# Mutating an antibody Fv against a SPOR domain-containing protein

Target, a SPOR domain-containing protein from Acidobacteriota: MLILQSETKFANGRYPSRIVLRQVKSSLYATHIKIMPPDAEPYFILGCYFSKLEEAKANFRKRCEEIGVSTEPDVIFGQNAN

Starting Fv: VH: QVQLQESGPGLVKPSETLSLTCTVSGGSISFPRYIWGWIRQPPGKGLEWIGSIIPLVMTGYNPSLKSRVTISVDTSKNQFSLKMNSMTAADTAVYYCARWDPGIYYGDSPDPDNYFAYWGQGTLVTVSS VL: QSALTQPPSVSGAPGQRVAISCTGSSAYIDPGNKVHWYQQLPRTAPKLLIYGNSNRPSGVPDRFSGSQSGTSASLVITGLQPEDEADYFCQSDLTSTLRAVFGTGTKVTVL

Predicted complex (target, then binder):
Amino acid sequence: MLILQSETKFANGRYPSRIVLRQVKSSLYATHIKIMPPDAEPYFILGCYFSKLEEAKANFRKRCEEIGVSTEPDVIFGQNAN
Amino acid sequence: QVQLQESGPGLVKPSETLSLTCTVSGGSISFPRYIWGWIRQPPGKGLEWIGSIIPLVMTGYNPSLKSRVTISVDTSKNQFSLKMNSMTAADTAVYYCARWDPGIYYGDSPDPDNYFAYWGQGTLVTVSS
Amino acid sequence: QSALTQPPSVSGAPGQRVAISCTGSSAYIDPGNKVHWYQQLPRTAPKLLIYGNSNRPSGVPDRFSGSQSGTSASLVITGLQPEDEADYFCQSDLTSTLRAVFGTGTKVTVL
């Protein structure tokens, strides 16, 4: 289940990417880099895993800051309706 | 089984640029899954990470070296390279190339925490007049 | 200039238990930053020994184990063998930026 995602980062010579925070299973949250090749299915790499949502949210914000992207304001599944 | 082999000059003069190449066999460098890195070790001392690349995705560099390091990929030759400017005697070291697999997956499936590392045999680079 | 400190050396007799600490700040060791361990035999390249804090790759004996707590990680060798005499390095995996930081290294001597 998707909880948070960043805006898409576009860089010359690289696939579009974004940071995501997902609930992977009960009591397990992960942040990943979502890679979006133009000619293939999106995939996820470089995961960080947490048992507590607030730790995962802090990590998500840190990762977004590190690559210079903002959180998207309208996360579809409503866990972050801010 | 993937194998990595470093190549390049064994001797570099101070202030000059080091260029090393890692040749990959038994696997493809163009597959945008693996982390390809450069690590060095001064004789009798510890390991220092220089930088890494996931082709077409991202790079990471050691902040203390970032201003003088570039890592690049040549997919047609199945190689990745290190360029390090402004060499000094402190840069004398064995230089290793390495690969590891952080794992990838699609959709919301659980991510296996499964890293593998393969290292080249290393190449000594001496910086001397 | 390593941000991860290890003891310079440890020693033990065959069959004994040795432990190697790897200590840093929360910038390098925390729940989001995994620690890996490498064994380096004399005049050889490092070999991955433990990944993701506590996982053993195929072919690594179960007498090697790893753990992480707070801002510290530990490698334990039980049933110490003569062939375990080597240098051991921890590595912090700063996943979000592909950064890696190696520890200062520990020489294990088998008496």

Numbering runs sequentially along each chain. Binder residues are marked VH or VL, and unmarked residues belong to the target. All structures and binding changes here are computed predictions, not laboratory measurements.

The site centers on a strand running from Tyr43 to Ile45 and the loop residue Leu46. CDR-H3 lies along it, with VH Tyr105 hydrogen bonding to Phe44, backbone to backbone. CDR-H1 and CDR-H2 meet Tyr15, while CDR-L3 reaches a helix carrying Arg63 and Glu66. Each step mutates the baseline, the best design so far.

## Step 1: VH V57Y

VH V57Y is predicted to make this Fv bind more loosely. Like the valine, the CDR-H2 tyrosine packs on Ile35, and it adds a backbone hydrogen bond to Arg14. However, VH Pro32 loses Tyr15 and Tyr43, so the larger ring may unsettle neighboring contacts.

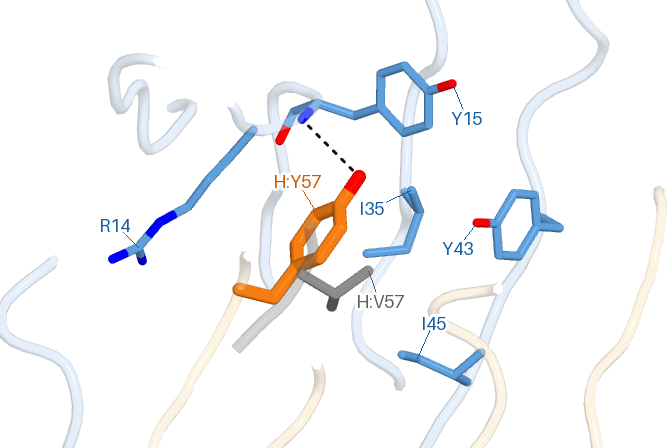
VH V57Y near Arg14 and Ile35, with the old side chain gray, the new one orange and target residues blue. In every panel, a dashed line is a polar contact in that particular model; some don't hold up in repeat predictions, and the text doesn't count them.

## Step 2: VL T97I and L98D

The VL T97I/L98D variant is predicted to bind worse. In CDR-L3, VL Thr97 lies against Glu66, whereas isoleucine only grazes Leu46. VL Leu98 packs on Leu46, but aspartate finds no steady partner. Trading hydrophobic packing for a charge is a plausible cost, though neither mutation is tested alone.

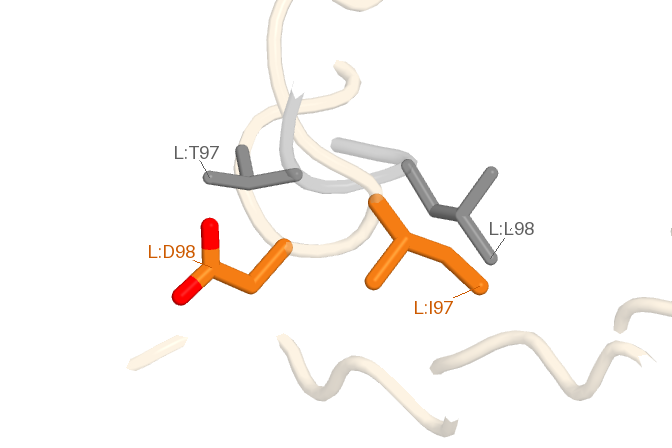
VL T97I and L98D, with the old binder laid onto the new pose and no target residue near enough to draw.

## Step 3: VH D111Q

In the VH D111Q variant, predicted binding is about as strong as in the baseline. The CDR-H3 aspartate hydrogen bonds to Tyr49 and rests against it, while glutamine makes no lasting contact. That interaction appears dispensable here.

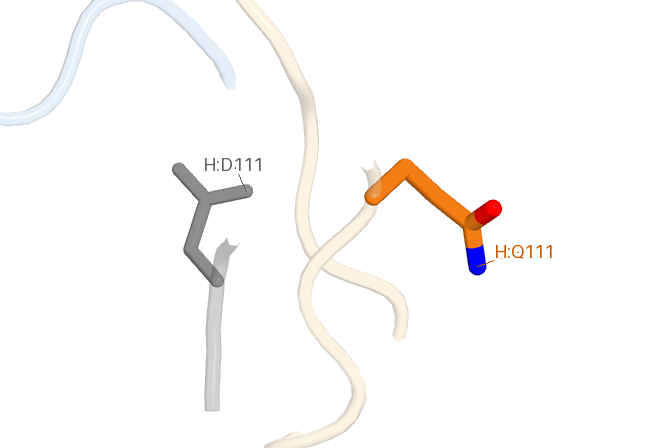
VH D111Q, with the old binder overlaid on the new pose and no target residue within drawing range.

## Step 4: VH L56Q and VL S96Y

Our model suggests that VH L56Q with VL S96Y hinders recognition. The glutamine keeps leucine's packing and backbone bond with Tyr15. The tyrosine gives up serine's hydrogen bond to Glu66 for one to Asn59, and lies across Lys62 and Arg63. Losing Glu66 may matter, but the two effects cannot be separated.

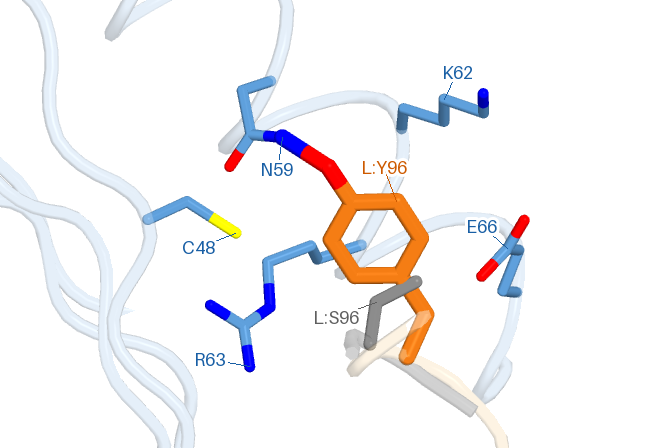
VL S96Y beside Asn59, Lys62, Arg63 and Glu66.

## Step 5: VH Y105S, VH Y106L and VL S96R

The form carrying VH Y105S, VH Y106L and VL S96R is expected to grip less tightly. VH Ser105 retains the backbone bond to Phe44 but loses the ring's packing on His32 and Phe44. VH Leu106 barely replaces tyrosine's contacts with Glu41 and Tyr43. VL Arg96 leaves Glu66 and brings a positive charge near Lys62. Any of these could contribute.

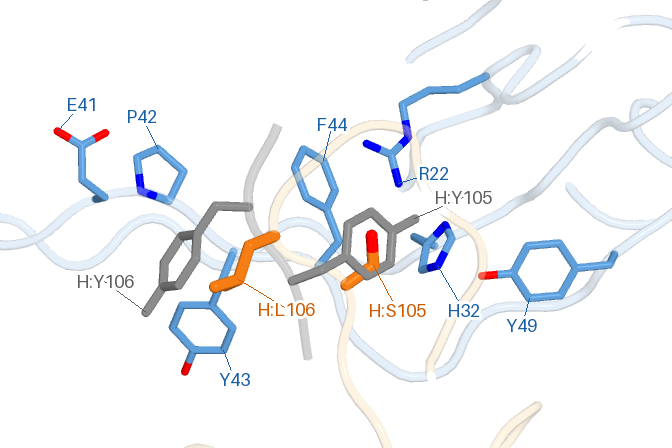
VH Y105S and Y106L near His32, Glu41, Tyr43 and Phe44.

## Step 6: VH P32W, M58W and G103I

The modeled complex suggests that VH P32W, M58W and G103I together loosen binding greatly. VH Trp32 packs on Tyr43 but loses proline's backbone bond to it and its Tyr15 contact. VH Trp58 meets Leu46 instead of Ile33, and VH Ile103, like the glycine, hardly touches the target. The pose shifts, perhaps because the added bulk does not fit.

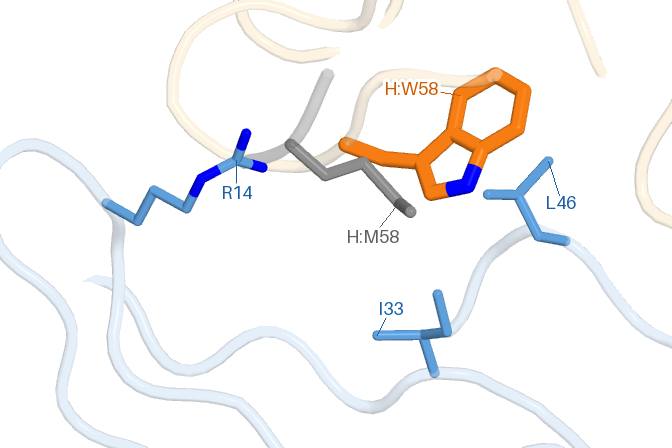
VH M58W with Arg14, Ile33 and Leu46.

## Step 7: VH Y106W and VL S96Y

With VH Y106W and VL S96Y, the Fv is predicted to bind more loosely. Tryptophan loses the contacts with Glu41 and Tyr43. VL Tyr96 now hydrogen bonds to Lys62, again abandoning Glu66. Both large rings give up existing contacts, so either could be responsible.

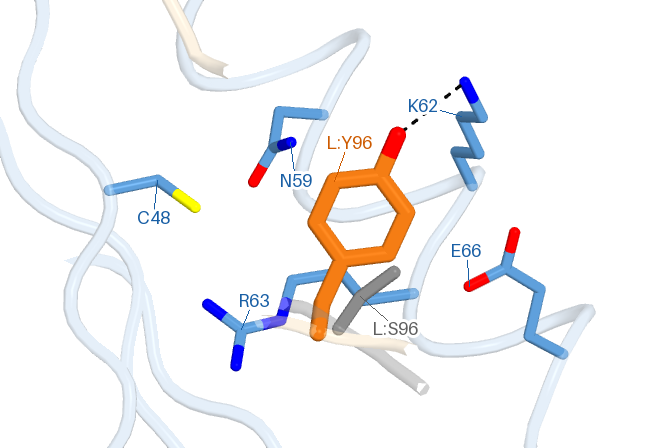
VL S96Y among Cys48, Lys62, Arg63 and Glu66.

## Step 8: VH V57Y and D111Q

The VH V57Y/D111Q variant is expected to bind worse. The tyrosine reaches Arg14, Ser17, Ile33 and Ile35, while glutamine again loses Tyr49. Steps 1 and 3 point to the tyrosine as the liability. Yet VH Pro32 keeps its contacts this time, so their loss cannot be the general explanation.

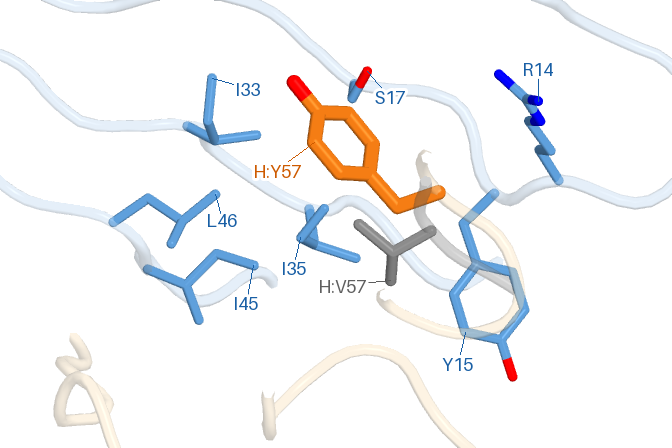
VH V57Y near Arg14, Ser17, Ile33 and Ile35.

## Step 9: VH D111T

In the VH D111T variant, computed binding is weaker than in the baseline. Threonine loses Tyr49, but so does the tolerated glutamine. VH Pro32 also slips off Tyr15, although the contacts do not clearly explain why the two replacements differ.

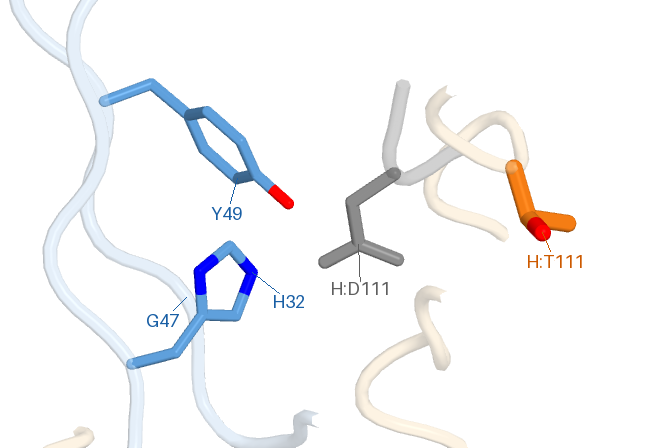
VH D111T with His32, Gly47 and Tyr49.

## Step 10: VH P32Y, L56F and M58Y

Our model suggests that VH P32Y, L56F and M58Y jointly hinder recognition. VH Tyr32 keeps the backbone bond to Tyr43 and packs there instead of on Tyr15. VH Phe56 preserves leucine's Tyr15 contacts, while VH Tyr58 leaves Ile33 and only brushes Arg14 and Ile67. As in step 6, aromatics at VH 32 and 58 may fit poorly.

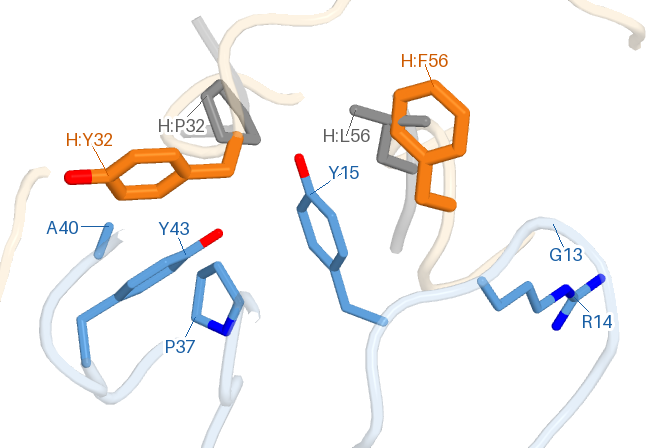
VH L56F and P32Y around Arg14, Tyr15 and Tyr43.

## Step 11: VH P110I and VL S96T

The form with VH P110I and VL S96T is expected to grip more tightly. In CDR-H3, isoleucine packs on Tyr49, where proline has no steady contact. Threonine keeps serine's hydrogen bond to Glu66, adds bonds to Arg63 and packs on Ile33 and Ile67. It plausibly suits the helix by retaining a short-reach hydroxyl while adding a methyl group. Neither mutation is isolated, and both enter the baseline.

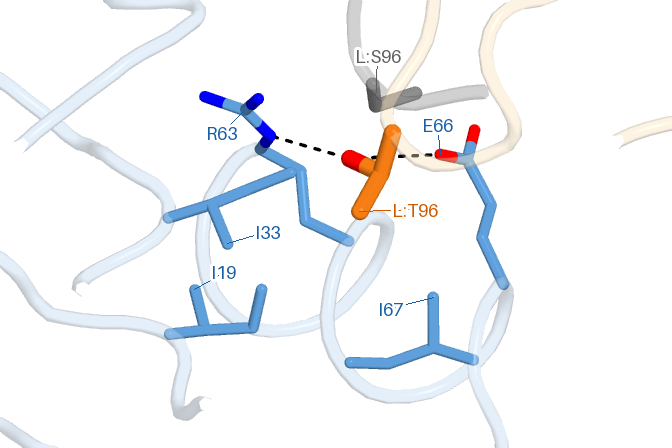
VL S96T with Ile33, Arg63, Glu66 and Ile67.

## Step 12: VH L56R

The modeled complex suggests that VH L56R tightens binding. Arginine preserves leucine's backbone bond and packing with Tyr15 and adds another hydrogen bond to it. A long chain with a polar tip may suit this tyrosine. VH Pro102 also packs on Leu46 again, and VH Ile110 reaches Val24. The mutation is carried forward.

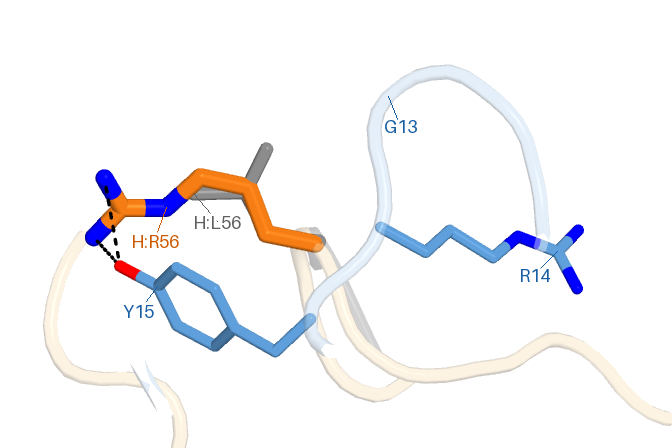
VH L56R beside Gly13, Arg14 and Tyr15.

## Step 13: VH R33K, Y105G and I110Y

With VH R33K, Y105G and I110Y, predicted binding is about the same as the baseline's. The CDR-H1 lysine skims Tyr43, where arginine has no steady partner. Glycine keeps the Phe44 backbone bond but loses the ring's packing. VH Tyr110 adds Leu28 to isoleucine's Val24 and Tyr49 contacts. Gain and loss may cancel, and the baseline stays.

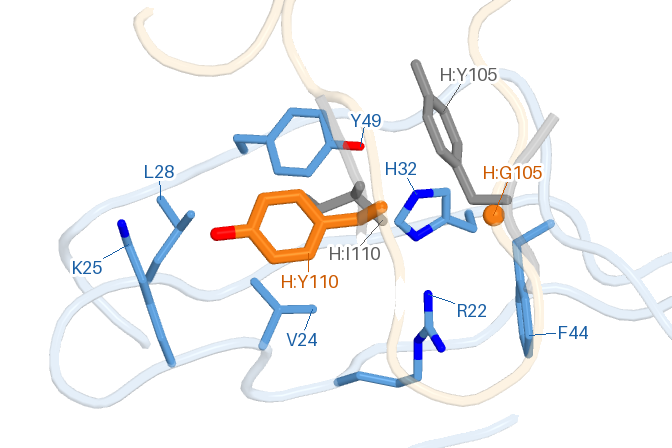
VH I110Y and Y105G with Val24, Leu28, Phe44 and Tyr49.

## Step 14: VH P32G, VH I110Y and VL A100S

The variant combining VH P32G, VH I110Y and VL A100S is predicted to bind better. Glycine gives up Tyr15 but keeps the backbone bond to Tyr43. VH Tyr110 again spans Val24, Leu28 and Tyr49, now with VH Tyr105 intact. VL Ser100, like alanine, makes no steady contact. Elsewhere, VL Pro31 gains Phe50 and VH Arg56 loses its extra hydrogen bond. Broader hydrophobic packing may explain the gain, but no mutation can be singled out. All three join the baseline.

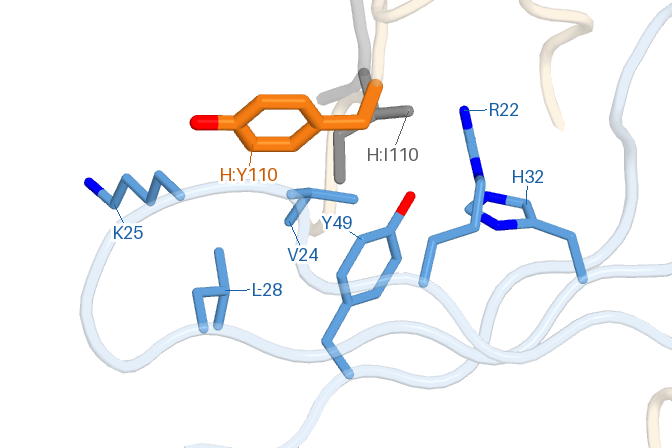
VH I110Y against Val24, Leu28 and Tyr49.

## Step 15: VH Y110F

In the VH Y110F variant, computed binding roughly matches the baseline. Phenylalanine covers the same Val24, Leu28 and Tyr49 patch, so the hydroxyl appears unnecessary. Tyrosine stays.

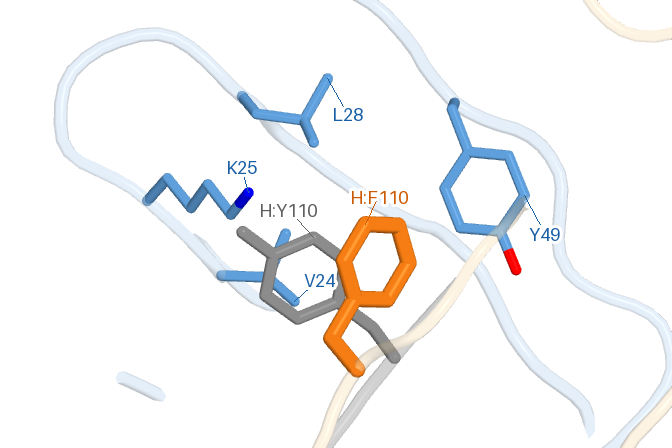
VH Y110F against Val24, Leu28 and Tyr49.

## Step 16: VL T95I

Our model suggests that VL T95I leaves recognition essentially unchanged. Isoleucine keeps the Leu46 contact and trades threonine's hydrogen bond to Arg63 for packing on Arg63 and Cys48. The exchange appears even, and threonine stays.

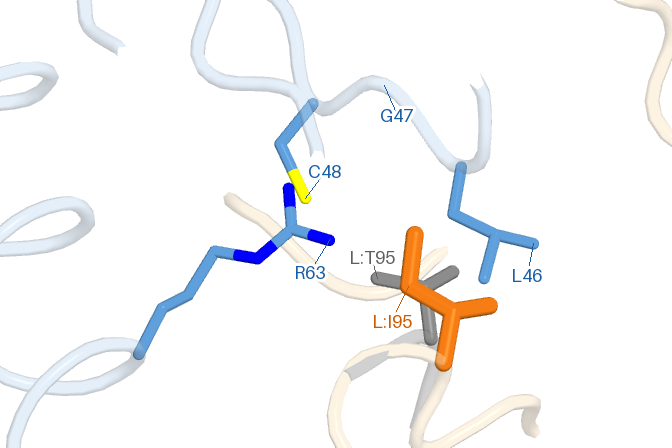
VL T95I with Leu46, Cys48 and Arg63.

## The final design and what the target favors

The best design comes from step 14 and carries VH P32G, L56R and P110Y with VL S96T and A100S. Its interface is modeled with confidence, and it is predicted to bind far better than the starting Fv.

Final Fv: VH: QVQLQESGPGLVKPSETLSLTCTVSGGSISFGRYIWGWIRQPPGKGLEWIGSIIPRVMTGYNPSLKSRVTISVDTSKNQFSLKMNSMTAADTAVYYCARWDPGIYYGDSYDPDNYFAYWGQGTLVTVSS VL: QSALTQPPSVSGAPGQRVAISCTGSSAYIDPGNKVHWYQQLPRTAPKLLIYGNSNRPSGVPDRFSGSQSGTSASLVITGLQPEDEADYFCQSDLTTTLRSVFGTGTKVTVL

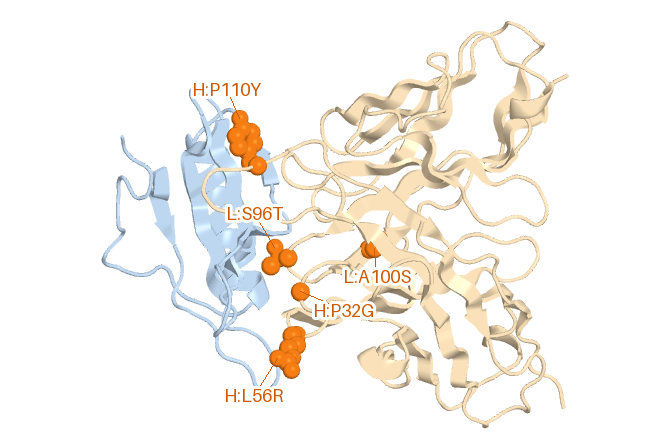
The final complex, with the target pale blue, the binder pale orange and side chains that differ from the start as orange spheres.

The predictions favor a binder anchored by backbone hydrogen bonds: VH Tyr105 to Phe44, VH Gly32 to Tyr43, VH Gly107 to Arg22 and VH Arg56 to Tyr15. Around these, VH Met58, Pro102 and Ile104 supply hydrophobic cover for Ile45 and Leu46, and VH Tyr106 packs on Glu41 and Tyr43.

They favor arginine at VH 56, valine over tyrosine at VH 57, and a hydrophobic side chain at VH 110, where either tyrosine or phenylalanine spans Val24, Leu28 and Tyr49. At the helix, they favor a small hydroxyl-bearing residue at VL 96 for Arg63 and Glu66, with VL Asp30 forming a salt bridge to Lys62. VL 95 accepts threonine or isoleucine.

Threonine at VH 111 is disfavored. Large aromatics at VH 32 and 58, tyrosine or arginine at VL 96, replacements for VH Tyr106 and aspartate at VL 98 also look best avoided, although that evidence comes only from combined mutations.